User: The target is a PqqD family protein from an unclassified Anderseniella, possibly just one domain of it: MSQQNIKSDSILIRTSQLPAAELGPDDTVLLDAERGVYYGLEGPARQIWEKLGEETTLDDICNSLIKEYDVERAQCESDTRAFLGELIENGLVKVR

The starting binder is a 122-residue nanobody: QVQLAESGGGLVQAGGSLRLSCAASGRTFLIKFMGWFRQAPGKERDFVAGIFLSGGSTYYADSVKGRFTITRDNYKNTLYLQMDSLKPEDTAVYYCKGLARTGSMILLEEVWGQGTLVTVSS

In silico complex, binder last:
């Protein structure tokens, strides 16, 4: 029910407790062995995940994605915010 | 939903070959990964080989590298495992596993077949 209110300049980073991962050249599949669940990240989601290896912001993520994908800025921000929200809900990303 | 059905198991002599099939049905476009796992008596289910469907990258457990080959027929939605140079240690029930996209942007659901028995005699 509670939602993360992610501002364009909120500081985002992957959590230090990353699940065990299976990584391929084209896709990222993460195994959370403790919870027994899998996460699948492909295309733009994989790029966002990679940028989250260091502190970053929604604004920085969208700037990077717009350069590579033909997408309107407002749509990019909306989709990315929703994706980050799911990552935060699953404990994969934190807001500082 | 997605369903998986294995076939091709049986009894084979050490050094022999066997080909397993896993037919996928239902909403197969949701499948992102397919793979083979095996369970020997008294042991946990172990990874054997897998394939990512978007890029076709394949992965193998060390114990089967060079002996087993995983392939997929996209039109038939069928995963294959060619098993060569079989050893008694390969004796197990072999399960087909799929990971399928759900309504979530990140979660994948597991789907398992019923398994097919492979027995390798010495």

Where do they meet?

Reply: With each chain numbered sequentially, the nanobody's CDR3 runs along the target's Val37–Gly40 strand and reaches the helix bearing Phe83 and Glu86. CDR2 lies near the target's Leu23–Val29 stretch, and CDR1 near its Glu42. None of these binders has been made or assayed, so structures and binding effects alike are predictions.

User: What does Leu107→Tyr do in the first round?

Reply: It is predicted to be damaging. The binder's Leu107 rests against the target's Val37 and Tyr39, whereas the tyrosine variant has no reliable placement. A large polar ring may suit this spot poorly.

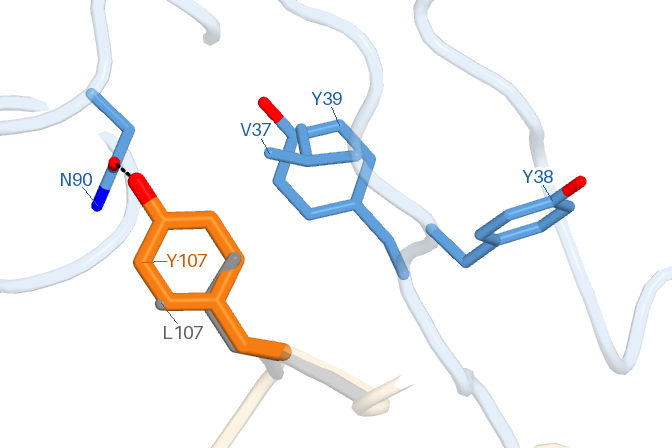
Leu107→Tyr near the target's Val37 and Tyr39, with the old side chain gray, the new one orange and target residues blue. Dashes in these pictures mark polar contacts in a single prediction; some don't hold up in repeat predictions, and the text doesn't count them.

User: And Leu99→Val/Leu108→Ile, both in CDR3?

Reply: Predicted binding is sharply reduced, and the binding mode becomes uncertain. Both leucines touch the target's Tyr38, and Leu108 also pairs with its backbone. Branching closer to the main chain may disturb that fit, but neither edit can be blamed individually.

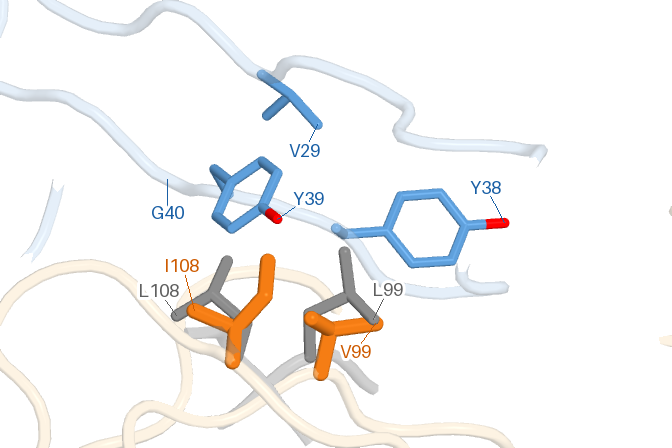
Leu99→Val/Leu108→Ile with the target's Val29, Tyr38, Tyr39 and Gly40.

User: What about Ser104→Lys?

Reply: This is predicted to be severely damaging. The binder's Ser104 hydrogen-bonds to the target's Glu86. Lysine might seem a natural partner for an acid, yet no dependable complex emerges, perhaps because it is too long for that close contact.

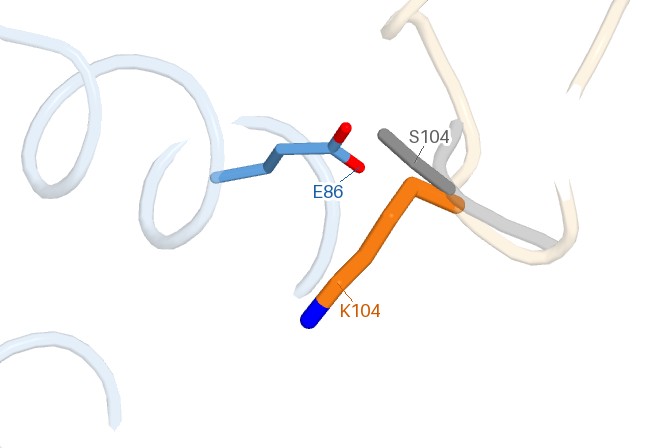
Ser104→Lys beside the target's Glu86.

User: How does Lys32→Phe/Gly55→Ser fare?

Reply: The pair is predicted to be advantageous and becomes the running best. In CDR1, Phe32 trades a salt bridge to the target's Glu42 for contact with Val29, Gly40, Leu41 and Glu42. In CDR2, Ser55 adds a hydrogen bond to the target's Asp27. These gains apparently outweigh lost contacts from the binder's Lys97 to Tyr38 and Arg101 to Gly40, though the credit cannot be divided.

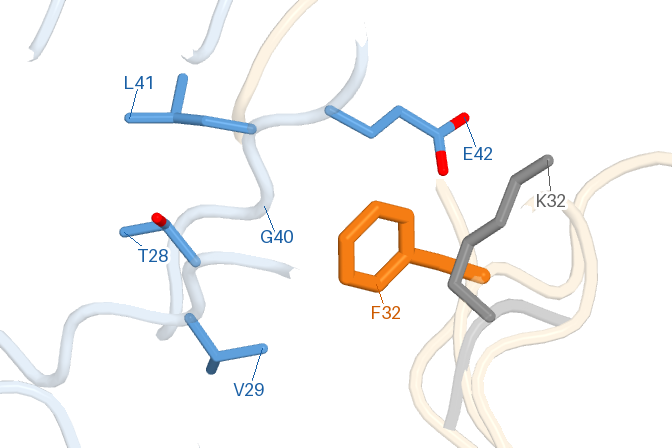
Lys32→Phe with the target's Val29, Gly40, Leu41 and Glu42.

User: What happens with Tyr59→Arg in CDR2?

Reply: Predicted binding is essentially unchanged, so the edit is not kept. Tyrosine leans on the target's Gly24, while arginine touches Glu22 and hydrogen-bonds to the Leu23 backbone, seemingly an even trade.

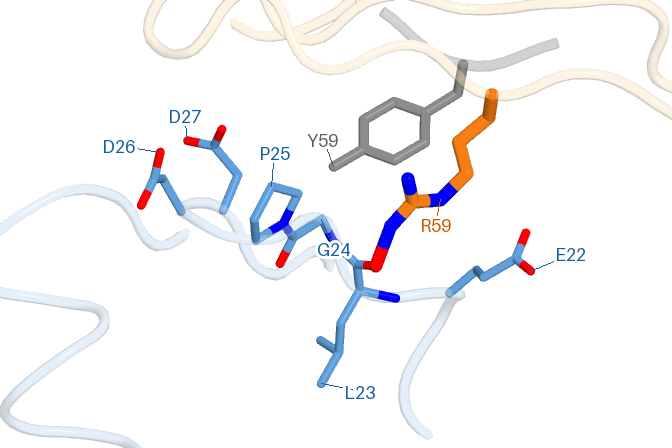
Tyr59→Arg along the target's Glu22–Asp27 stretch.

User: And Arg101→Asn/Ser104→Asp?

Reply: Predicted binding is greatly reduced, with no trustworthy arrangement of the chains. The edits remove the binder's Arg101 salt bridge to the target's Glu42 and put an acid where serine bonds to Glu86. Lost attraction and new repulsion could both contribute.

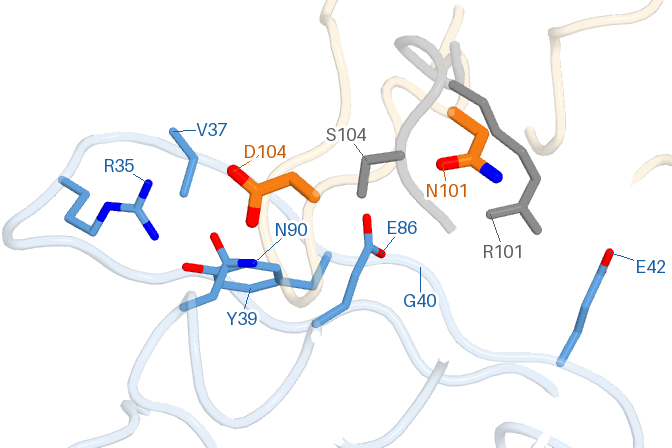
Arg101→Asn/Ser104→Asp laid onto the earlier design's pose, near the target's Glu42 and Glu86.

User: What comes of Phe52→Asn/Glu110→Leu?

Reply: Together they are predicted to be highly damaging. The binder's Phe52 covers the target's Asp27 and Val29, and its Glu110 hydrogen-bonds to Tyr38. The variant cannot be placed with confidence, and either the missing ring or the missing carboxylate could be responsible.

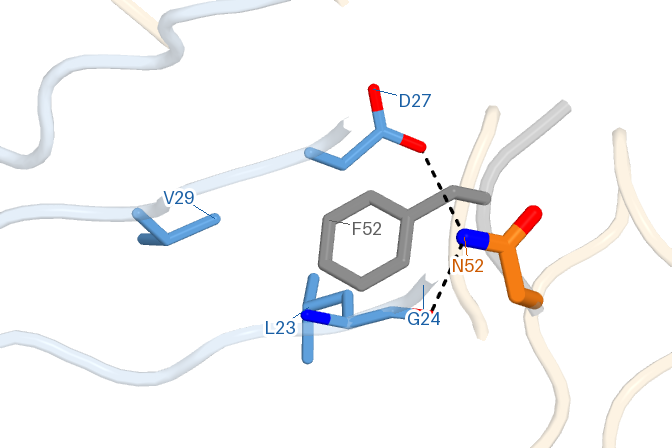
Phe52→Asn with the target's Leu23, Asp27 and Val29.

User: Next, Ile106→Gln in CDR3?

Reply: Predicted binding is drastically reduced, leaving the docking in doubt. The binder's Ile106 nestles among the target's Tyr39, Leu41, Phe83, Glu86, Leu87 and Asn90, and its backbone bonds to Gly40. Burying a polar amide in this largely hydrophobic pocket is probably costly.

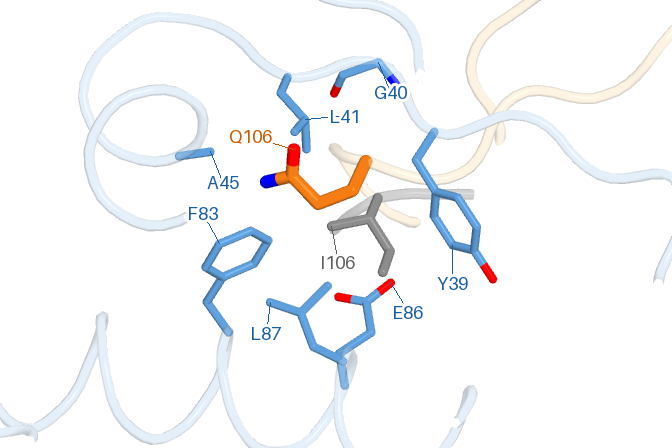
Ile106→Gln among the target's Tyr39, Leu41, Phe83 and Leu87.

User: What does Ser104→Lys do on the current running best?

Reply: It is again predicted to be damaging, though less severely. Lysine forms a salt bridge with the target's Glu89, but the bond to Glu86 disappears and the binder's Ile106 loses touch with Asn90. The new charge pair apparently cannot repay those losses.

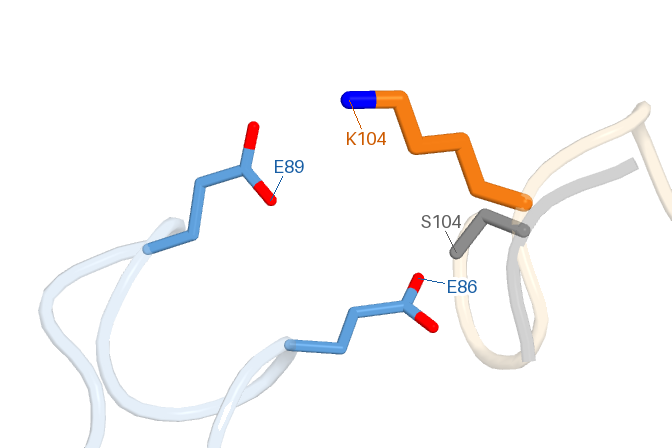
Ser104→Lys with the target's Glu86 and Glu89.

User: And Arg101→Gln/Ser104→Ala?

Reply: Predicted binding is strongly reduced, and no convincing complex forms. Glutamine cannot make a salt bridge to the target's Glu42, and alanine lacks a hydroxyl for Glu86. No acid is added here, suggesting that losing one or both links is harmful in itself.

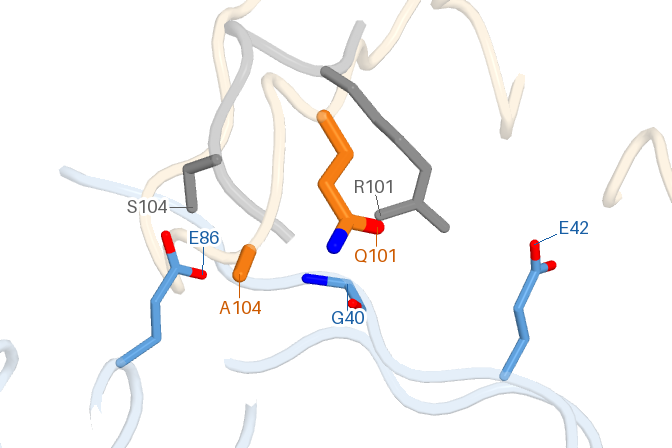
Arg101→Gln/Ser104→Ala laid onto the earlier design's pose, near the target's Glu42 and Glu86.

User: How about Phe32→Ile/Met105→Leu/Ile106→Leu?

Reply: The trio is predicted to be tolerated, and the running best stays. Ile32 only grazes the target, Leu105 still meets its Ala82 and Phe83, and Leu106 keeps the pocket contacts except Leu41. The binder's Ser55 loses its bond to Asp27, while its Lys97 gains contact with Tyr38 and its Leu108 with Val29. Gains and losses may cancel.

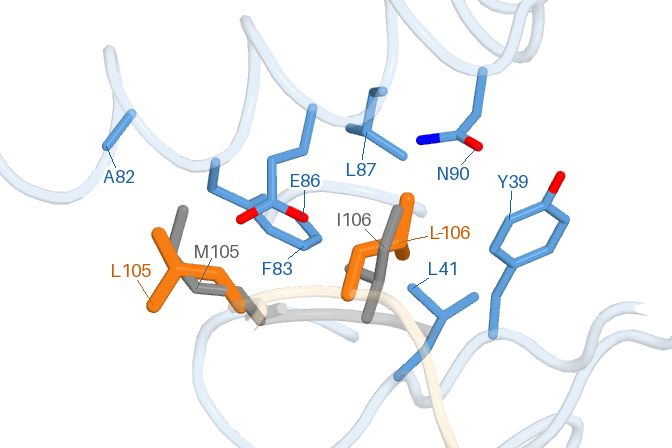
Met105→Leu/Ile106→Leu with the target's Tyr39, Ala82, Phe83 and Leu87.

User: What does Leu107→Ile do?

Reply: Predicted binding is improved, and the edit is carried forward. In the running best, leucine touches only the target's Tyr39, whereas isoleucine reaches Val37 too. The binder's Leu99 also picks up Val29. Isoleucine favors extended backbones and is more compact than tyrosine, which may suit this position beside a strand.

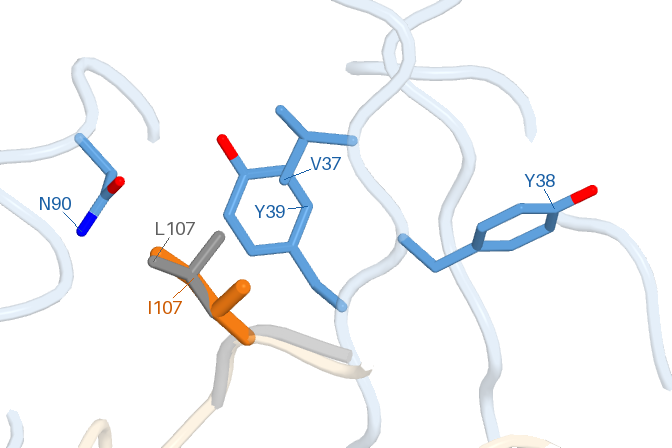
Leu107→Ile with the target's Val37 and Tyr39.

User: And Tyr59→Arg/Lys97→Arg/Ala100→Val?

Reply: This set is predicted to be advantageous, and all three are kept. Where tyrosine merely brushes the target's Asp26, Arg59 makes a salt bridge and also bonds to the Leu23 backbone. In CDR3, Arg97 keeps lysine's hydrogen bond to Tyr38 and adds a salt bridge to Glu22. Position 100 has no lasting target contact either way. Charge matching with this acidic stretch is a plausible explanation, though this round isolates no edit.

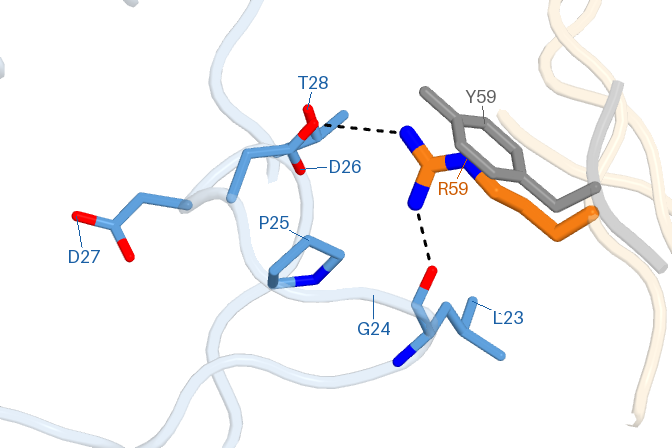
Tyr59→Arg near the target's Leu23, Pro25 and Asp26.

User: What follows from Glu110→Asp?

Reply: It is predicted to be very damaging. Aspartate still touches the target's Tyr38 but loses the hydrogen bond, and the binder's Arg97 loses its bridge to Glu22. The charge is the same, so the shorter reach is the likely cause.

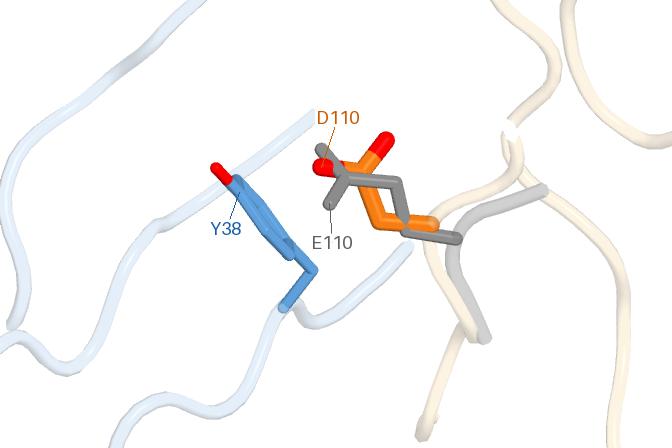
Glu110→Asp beside the target's Tyr38.

User: What if the binder goes back with Arg59→Tyr?

Reply: Predicted binding is reduced. Tyrosine lies against the target's Pro25, giving up both the Leu23 bond and the Asp26 salt bridge. Arginine therefore helps in this background. Its earlier neutral showing came without that bridge, which may explain the difference.

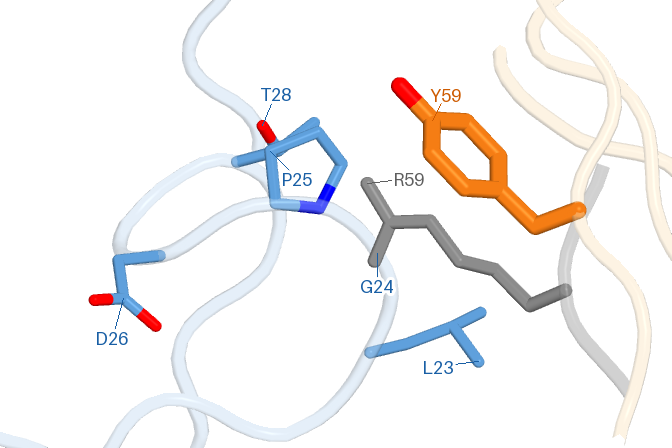
Arg59→Tyr near the target's Leu23, Pro25 and Asp26.

User: And Gly103→Pro in CDR3?

Reply: Predicted binding is improved, giving a new running best. Neither residue steadily touches the target, so contacts do not explain it. Proline may stiffen the loop in a useful shape.

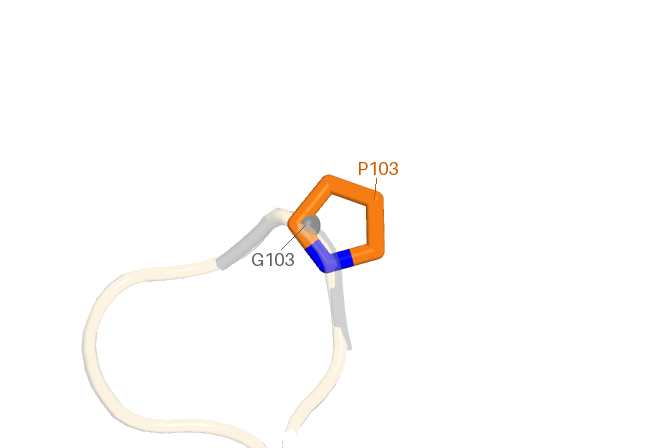
Gly103→Pro, with no target residue close enough to be drawn.

User: How does Ile106→Phe turn out?

Reply: It is predicted to be heavily damaging, with no credible bound structure. Isoleucine fits among the target's Tyr39, Phe83 and Leu87. Since leucine is accommodated alongside other edits and glutamine is not, the pocket seems to need both hydrophobicity and moderate size.

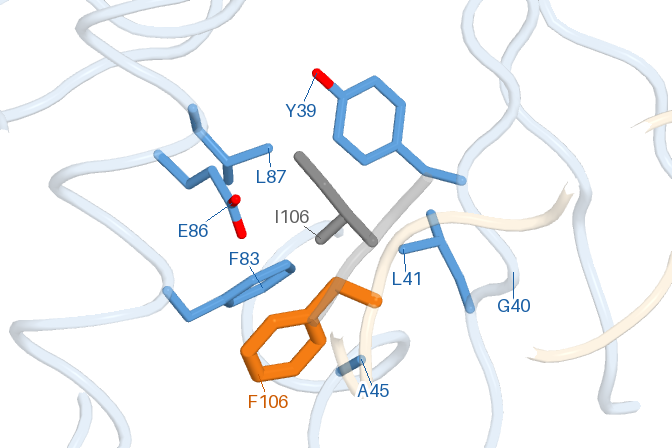
Ile106→Phe among the target's Tyr39, Phe83 and Leu87.

User: And Ser54→Phe in CDR2?

Reply: Predicted binding is reduced, so serine stays. Serine scarcely meets the target's Glu42, while the ring presses against it. The binder's Phe32 shifts from Thr28 toward Val29 and Leu41, and its Phe33 and framework Phe47 lose Leu23. The added bulk may unsettle neighboring contacts.

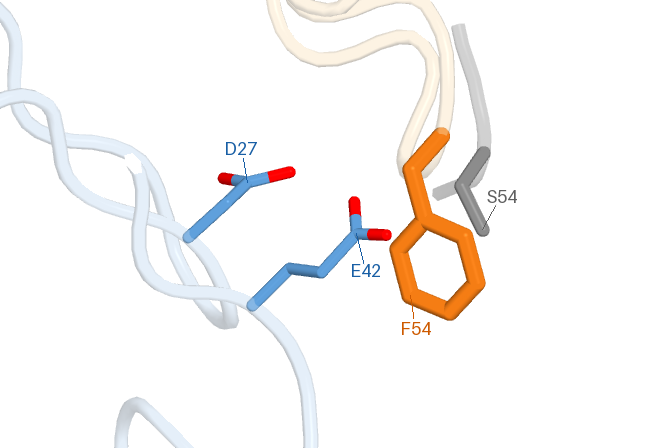
Ser54→Phe with the target's Asp27 and Glu42.

User: Which design comes out best overall?

Reply: It carries Lys32→Phe/Gly55→Ser/Tyr59→Arg/Lys97→Arg/Ala100→Val/Gly103→Pro/Leu107→Ile. Its predicted binding is greatly improved over the start, and its interface is modelled with confidence.

Its sequence is: QVQLAESGGGLVQAGGSLRLSCAASGRTFLIFFMGWFRQAPGKERDFVAGIFLSSGSTRYADSVKGRFTITRDNYKNTLYLQMDSLKPEDTAVYYCRGLVRTPSMIILEEVWGQGTLVTVSS

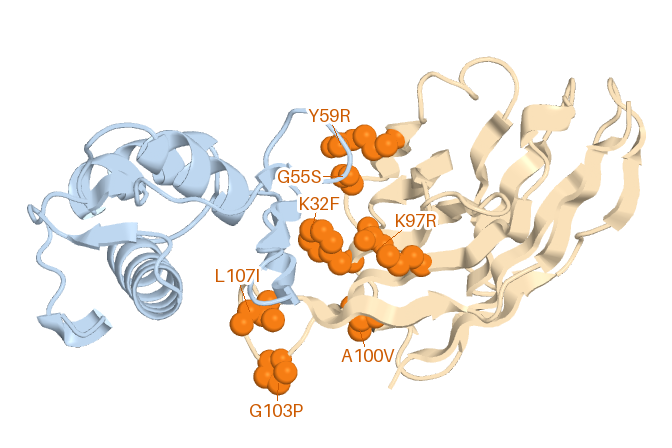
The whole final complex, with the target pale blue, the binder pale orange and side chains that differ from the start as orange spheres.

User: So what does this target want from a binder?

Reply: The predictions favor a CDR3 that pairs its backbone with the target's Tyr38 and Gly40 through binder positions 108 and 106. Position 106 needs a medium aliphatic side chain for the Tyr39/Phe83/Leu87 pocket, flanked by methionine or possibly leucine at 105 and isoleucine at 107. Leucines at 99 and 108 are best retained, and proline suits 103.

Around that core, the favored binder offers Ser104 to the target's Glu86, a full-length Glu110 to Tyr38, and arginines at 59 and 97 to Asp26 and Glu22. Its phenylalanines at 32, 33, 47 and 52 cover the surface around the target's Leu23, Thr28 and Val29, although none is tested alone.

The predictions argue against glutamine or phenylalanine at binder position 106, tyrosine at 107, phenylalanine at 54, lysine at 104, aspartate at 110, and replacing Arg101 and Ser104 together.